# Mutating a minibinder against a Pseudoteredinibacter protein

The target is the ABC-type phosphate transport system substrate-binding protein from Pseudoteredinibacter, or possibly one domain of it.

Target sequence: MQKISTKVDPDFPGGFQRWLRLSATSFFLALLCIVSHAASSDHGIAVIANQQVDAASLSPTRLKSIFGMRTTTWKNGQPIRVFVLKDNNPLHVRFTKDVLQTYPYNLRRIWERRVYSGTGLAPTVVNSEGEMLKLIAETDNAIGYIQHHNIDQNVKVLEIR

Starting binder sequence: SIEEEIAILRRILKVLEKEEEALDDARGDPAIKNNPEYNAAYLAVDQAIDDTMKVIVNLEEAL

Predicted starting complex, target first:
């Protein structure tokens, strides 16, 4: 019979023990579920890809991995071309916070660290949503984001599920 | 349930991300950022983040 305890359990000190006593965490987790449902406020941001990309949807964590430059190839083995707006762009701030569950400074530090260590590449920075649309439409394997009301027919929208 | 497991792992991921941020903030001190023990800790946290995300993706795709 396989042990139920994972390496995660023995490797975490007393903080994990408090986590396993579920009475307080159960209340907190229930509150988080309510907030998450009400906070489907990332509506208005669309993840867009080149029409040639053979995907219809991405999980939230796979999306986070792609924009963190931790996932570097599509299923067909082709390199993902990631496009982002500048760190101070309001859409970029909303995308990183609401969709990626991080913030622009942290995301940039992840990119810089991985470039410096040779384990990843930096995404391509674009100057506007118009440039985002143009480059996504023209570049095979490309992925980016835009305000939902600014989508045009030259790019495909990836569902987040 | 799988959904409950994903929620727990996302909390663990957020904790790991906060640890990485704290390590990154400490890098402003040259005595720390050049310390091999600091660099090993940073890489270990980075690897734990990668591994946690892979598990979450696998669970999400099983839904």

Every structure here, and every verdict on whether binding rises, falls or holds, comes from computation rather than measurement.

## 1. Glu17→Asp and Ile49→Val

Q: Is a binder carrying Glu17→Asp and Ile49→Val likely to gain or lose affinity?

A: It is predicted to lose a great deal, so the starting design remains the incumbent, our best so far. Glu17, on binder helix 1, forms a salt bridge with target Lys64, while Ile49, on helix 3, packs against target Arg70. The candidate has no reliable bound model. Both mutations shorten a side chain and may leave its partner out of reach, but neither can be blamed individually.

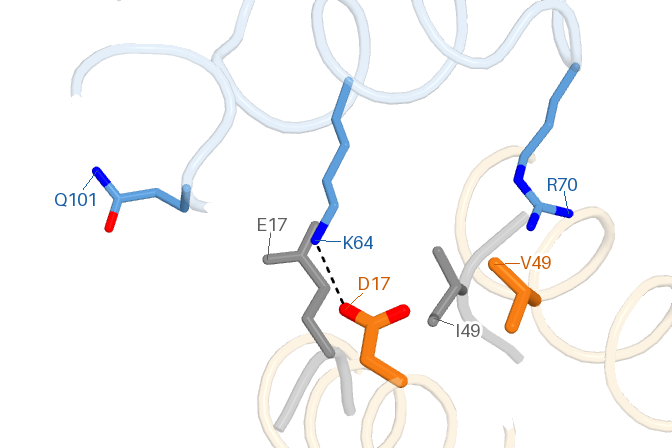
Glu17→Asp and Ile49→Val with target Lys64, Arg70 and Gln101, showing old side chains in gray, new ones in orange and target residues in blue. Dashes in these pictures mark polar contacts in a single prediction; only those that persist from model to model count as bonds in the text.

## 2. Tyr42→Arg

Q: Does Tyr42→Arg make the modelled complex less stable?

A: Yes, much less stable in the prediction, and the incumbent stays. Tyr42, on binder helix 3, lies against target Arg113. With arginine there, the binder cannot be placed with confidence. Perhaps this design, as it stands, cannot offset a positive charge so near another.

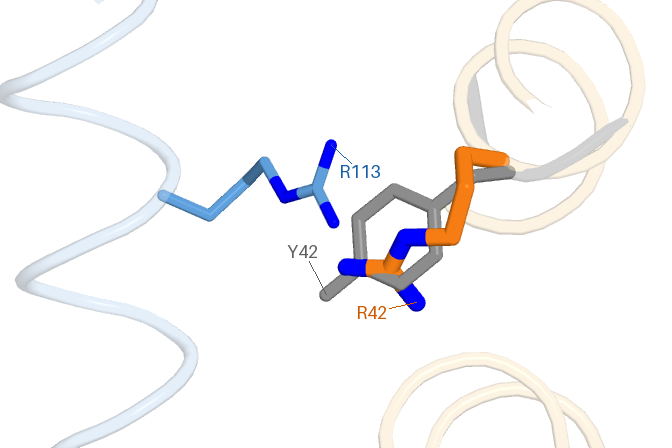
Tyr42→Arg near target Arg113, with the candidate laid onto the earlier design's pose.

## 3. Glu17→Asp and Arg27→His

Q: Is the candidate with Glu17→Asp and Arg27→His predicted to bind more weakly than the incumbent, or more strongly?

A: Far more weakly, by the prediction, so neither mutation is kept. Arg27, on binder helix 1, sits near the like charge of target Arg109, which histidine might be expected to relieve. Yet no dependable pose emerges. Glu17→Asp has now appeared in two poor candidates, casting suspicion on a shortened reach to target Lys64 without proving the case.

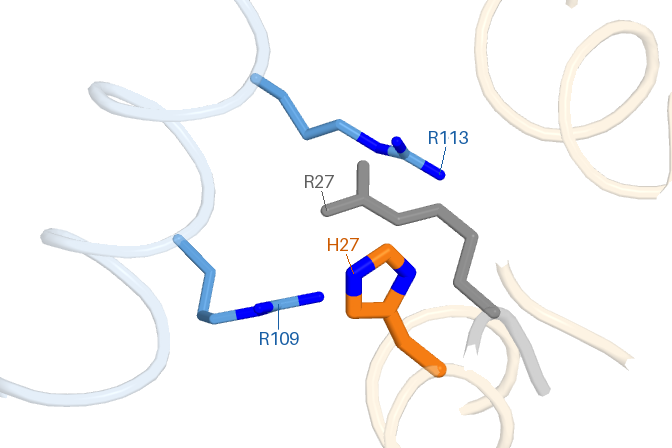
Arg27→His with target Arg109 and Arg113.

## 4. Arg10→Tyr

Q: True or false: Arg10→Tyr strengthens predicted binding.

A: False; predicted binding is much weaker, and Arg10 stays. This helix 1 residue only grazes target Pro60 and Thr61, yet the tyrosine candidate has no trustworthy pose. Such light contact does not explain so large a loss.

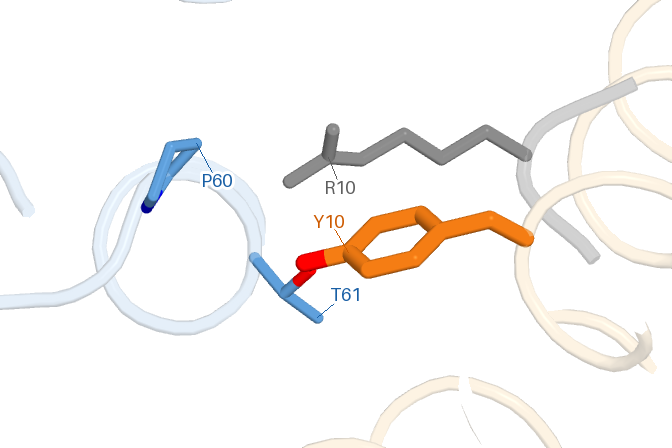
Arg10→Tyr with target Pro60 and Thr61.

## 5. Lys14→Leu and Glu61→Arg

Q: Can I order Lys14→Leu with Glu61→Arg without worrying about losing binding?

A: No, binding is expected to drop sharply, and the incumbent stands. Lys14, on binder helix 1, brushes target Gln101, and Glu61, on helix 3, pairs with target Arg62. The candidate's placement is uncertain. Reversing the charge at 61 could turn attraction into repulsion, although the leucine may also contribute.

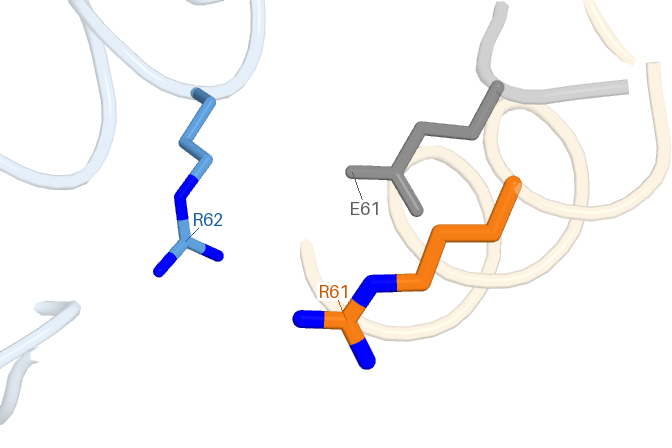
Glu61→Arg with target Arg62.

## 6. Glu60→Arg

Q: Is binding expected to be lost with Glu60→Arg?

A: Yes, predicted binding declines steeply, so Glu60 is retained. From binder helix 3, it rests against target Ser59 and hydrogen-bonds to Ser59 and Thr61, including the Thr61 backbone. The arginine candidate yields no convincing pose, plausibly because its side chain donates hydrogen bonds where the carboxylate accepts them.

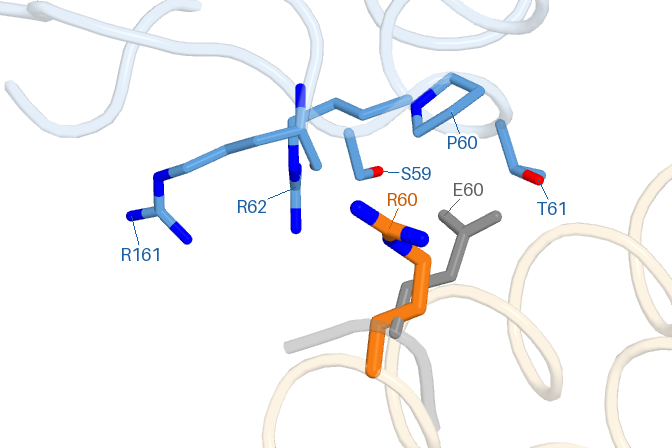
Glu60→Arg laid onto the earlier design's pose, with target Ser59, Pro60, Thr61, Arg62 and Arg161.

## 7. Val57→Ile

Q: Is the Val57→Ile candidate likely to gain or lose affinity?

A: It is predicted to gain, and it becomes the incumbent. Position 57, on binder helix 3, packs against target Thr61 and Arg62 both before and after. Isoleucine keeps valine's branched shape and adds a carbon, which probably fills the same space more snugly.

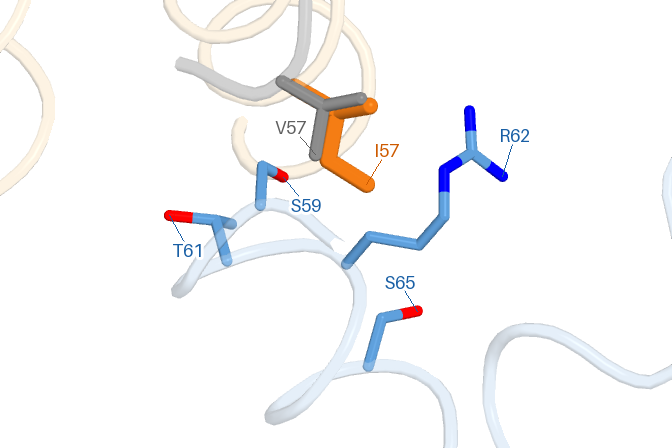
Val57→Ile with target Ser59, Thr61, Arg62 and Ser65.

## 8. Glu60→Phe

Q: Does Glu60→Phe destabilize the modelled association?

A: Yes, severely by this prediction, and it is not adopted. Binder Glu60 both packs against and hydrogen-bonds to target Ser59 and Thr61. Phenylalanine offers bulk without those hydrogen bonds, and no reliable pose results. Together with the arginine result, this suggests the site wants an acceptor.

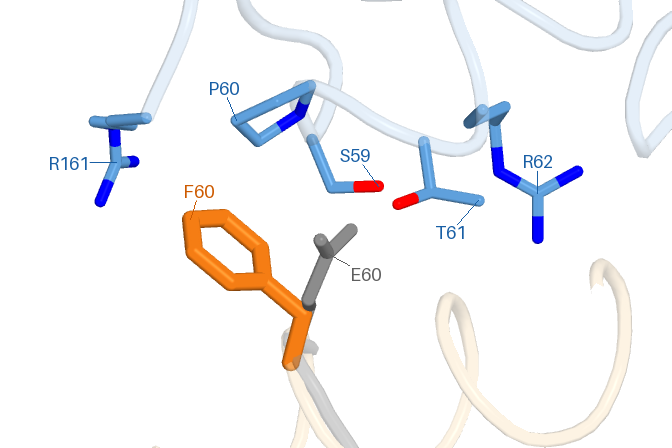
Glu60→Phe laid onto the earlier design's pose, with target Ser59, Pro60, Thr61, Arg62 and Arg161.

## 9. Asp25→Glu and Glu61→Ile

Q: Would the candidate with Asp25→Glu and Glu61→Ile be expected to bind more weakly or more strongly than the incumbent?

A: Much more weakly, the prediction says, so both mutations are discarded. Asp25, on binder helix 1, has no consistent target contact here, whereas Glu61 forms salt bridges with target Arg62 and Lys75. The candidate cannot be confidently positioned. Losing the charge at 61 is the likelier cause, though this pair does not isolate it.

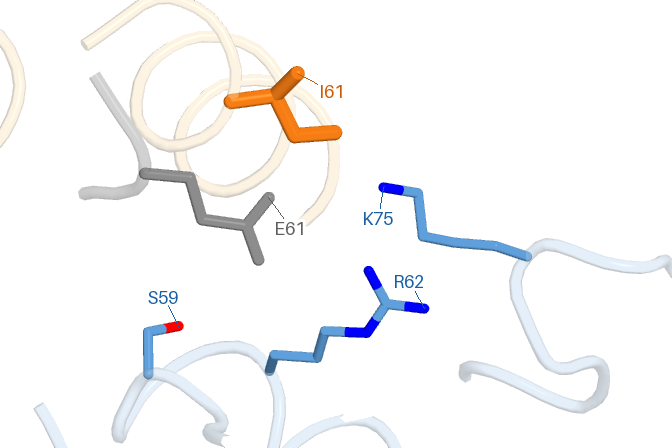
Glu61→Ile with target Ser59, Arg62 and Lys75.

## 10. Glu21→Ile and Ile56→Leu

Q: True or false: Glu21→Ile with Ile56→Leu strengthens computed binding.

A: True, predicted binding improves, and both join Ile57 in the new incumbent. Glu21, on binder helix 1, only skims target Tyr103 and Asn106, while Ile21 packs against Asn106. On helix 3, Leu56 lies against target Thr61 as Ile56 did. The added nonpolar packing may help, but the binder also shifts, and the credit belongs to the pair.

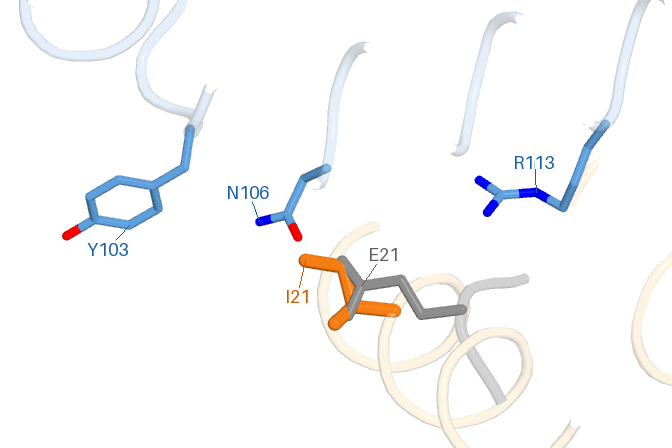
Glu21→Ile with target Tyr103, Asn106 and Arg113.

## 11. Glu61→Thr

Q: Can I order Glu61→Thr without risking binding?

A: No, a large drop is predicted, and Glu61 stays. The binder's salt bridges to target Arg62 and Lys75 disappear, threonine finds no lasting contact, and the pose moves. This lone mutation supports what the arginine and isoleucine candidates suggest: position 61 seems to need a negative charge.

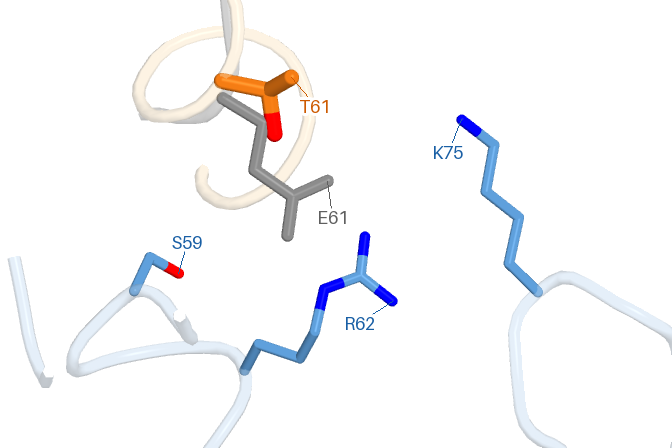
Glu61→Thr with target Ser59, Arg62 and Lys75.

## 12. Glu20→Asp and Glu61→Asp

Q: Is predicted binding lost with Glu20→Asp and Glu61→Asp?

A: Yes, modelled binding declines, and the incumbent is unchanged. Position 20, on binder helix 1, switches its salt bridge from target Arg70 to Arg113. Asp61 holds target Arg62 but loses Lys75.

As the pose shifts, binder Leu43 and Asp46 pack against target Arg113, with Asp46 also pairing with its charge. However, binder Glu60 loses its packing on target Ser59 and its hydrogen bond to the Thr61 backbone. Keeping charge apparently is not enough when both acids are shortened.

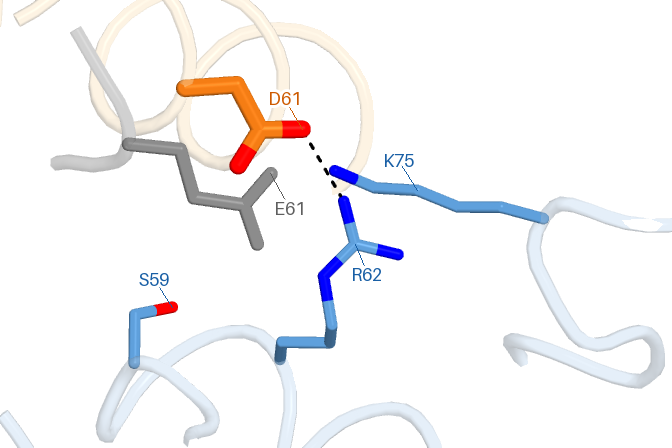
Glu61→Asp with target Ser59, Arg62 and Lys75.

## 13. Gly28→Glu

Q: Is Gly28→Glu likely to raise or lower affinity?

A: Likely neither; predicted affinity is about the same, so the incumbent keeps Gly28. At this position on binder helix 1, neither residue touches the target consistently, which may be why the added charge matters little.

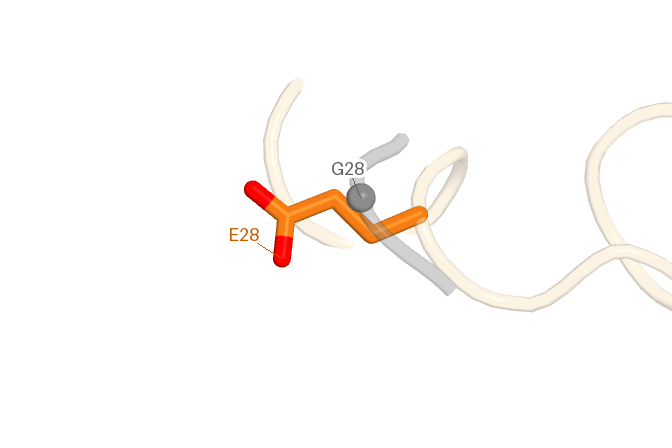
Gly28→Glu, with no target residue close enough to be drawn.

## 14. Asp46→Gly

Q: Is Asp46→Gly expected to make the complex less stable?

A: Yes, the computed loss is large, and Asp46 is kept. On binder helix 3, it forms salt bridges with target Arg70 and Arg114, plus a backbone hydrogen bond with Arg70. Glycine scarcely reaches Arg70. The arginines lose a countercharge, and glycine's flexibility may also loosen the helix.

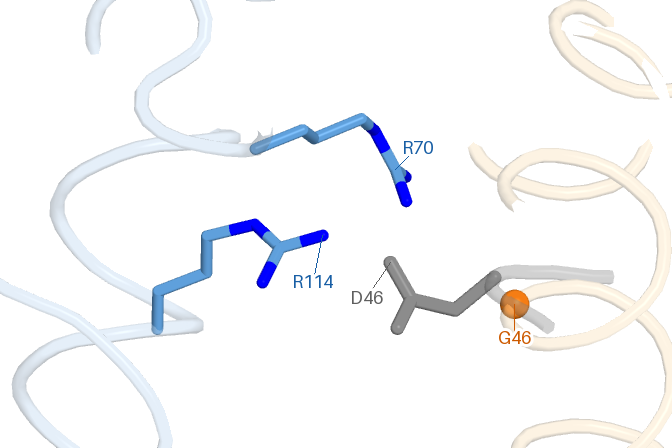
Asp46→Gly with target Arg70 and Arg114.

## 15. Gly28→Glu and Tyr42→Arg

Q: Is the candidate with Gly28→Glu and Tyr42→Arg predicted to bind more weakly or more strongly than the incumbent?

A: More strongly, as modelled, and this candidate becomes the incumbent. Binder Glu28 lightly touches target Tyr105 and Arg109. Arg42 packs against target Arg113 as tyrosine did, but gives up a hydrogen bond and brings like charges together. In the shifted pose, binder Glu20 gains packing on target Ile110 and binder Asp46 gains a salt bridge to Arg113, while binder Asp24 loses its bridge to target Arg109.

Recall that Glu28 alone changes little, and that Arg42 fares badly in the starting design. Arginine's effect therefore seems to depend on context, perhaps on nearby acids offsetting its charge in this pose.

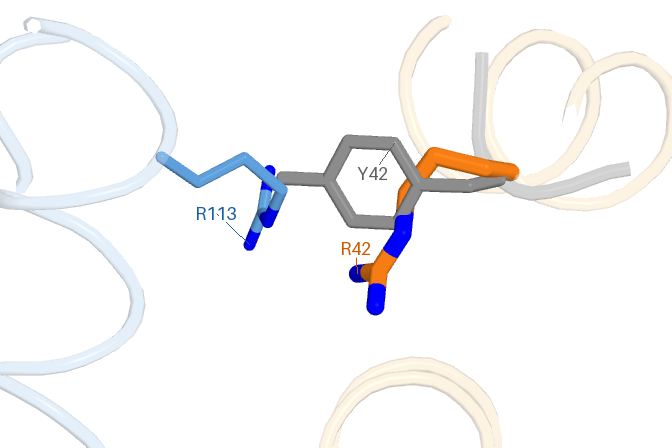
Tyr42→Arg with target Arg113.

## 16. Leu13→Tyr and Glu20→Trp

Q: True or false: Leu13→Tyr with Glu20→Trp strengthens modelled binding.

A: False; predicted binding is essentially unchanged, and neither is carried forward. On binder helix 1, Tyr13 packs against target Lys64, which leucine only grazes. Trp20 gives up glutamate's salt bridges to target Arg70 and Arg113, keeps the packing on Ile110, and also lies against Arg109 and Arg113.

Elsewhere, binder Ile21 gains packing and a backbone hydrogen bond with target Arg109, and binder Asp24 regains its bridge there. Binder Asp46 loses its bridge to target Arg113, and binder Met53 its packing on target Arg70. The gains and losses appear to cancel.

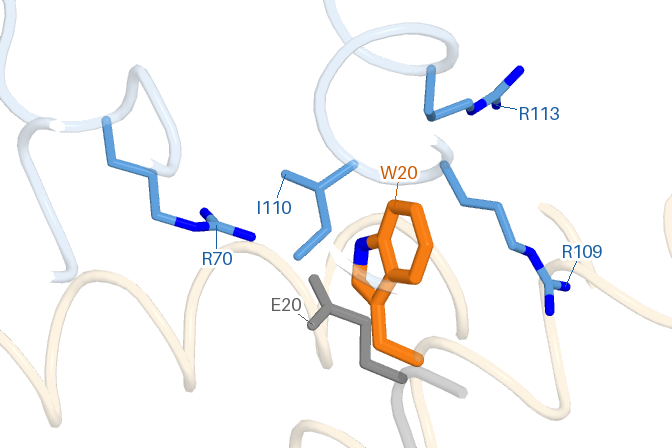
Glu20→Trp with target Arg70, Arg109, Ile110 and Arg113.

## 17. Lys14→Tyr and Asp25→Trp

Q: Can I order Lys14→Tyr with Asp25→Trp and count on keeping binding?

A: No, binding is predicted to drop, so the incumbent remains. These helix 1 positions now have firmer roles: Lys14 hydrogen-bonds to target Gln101, including its backbone, and Asp25 pairs with target Arg109. Neither aromatic replacement makes a stable contact. The lost polar interactions probably account for the decline, in unknown shares.

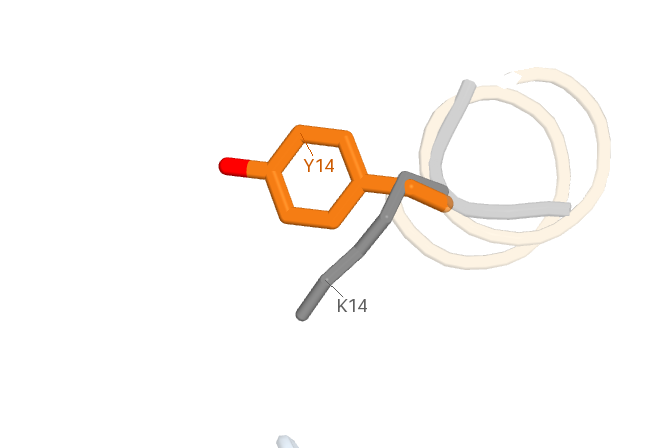
Lys14→Tyr, with the old binder laid onto the new pose and no target residue close enough to be drawn.

## The overall best and what the target wants

The best design is candidate 15, carrying Glu21→Ile, Gly28→Glu, Tyr42→Arg, Ile56→Leu and Val57→Ile. It is predicted to bind far better than the start, with a confidently modelled interface.

Final binder sequence: SIEEEIAILRRILKVLEKEEIALDDAREDPAIKNNPEYNAARLAVDQAIDDTMKVLINLEEAL

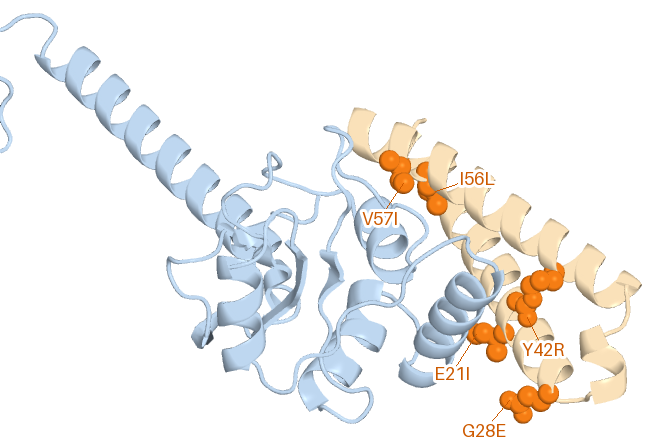
The whole final complex, with the target in pale blue, the binder in pale orange and side chains that differ from the start as orange spheres.

The predictions favor an acidic binder face against this arginine-rich site. Single mutations make the clearest case for three residues on binder helix 3: Asp46 against target Arg70, Arg113 and Arg114, Glu60 accepting hydrogen bonds from target Ser59 and Thr61, and Glu61 against target Arg62. Further salt bridges, not tested individually, join binder Glu17 to target Lys64, Asp50 to Arg70, Glu20 to Arg70 and Arg113, Asp24 to Arg113, and Asp25 to Arg109. Binder Lys14 supplies hydrogen bonds to target Gln101.

Between these polar contacts, the predictions favor aliphatic side chains. Binder Ile57, the only isolated improvement, joins Met53 and Leu56 around target Thr61, while binder Ile49 covers target Arg70 and binder Ile21 meets target Asn106. Arginine at binder position 42 is supported only alongside the other retained mutations.

The predictions argue against removing the acids at binder positions 46, 60 and 61, and against tyrosine at 10. More tentatively, they discourage shortening the contacting glutamates or placing aromatic rings at 14 and 25 together.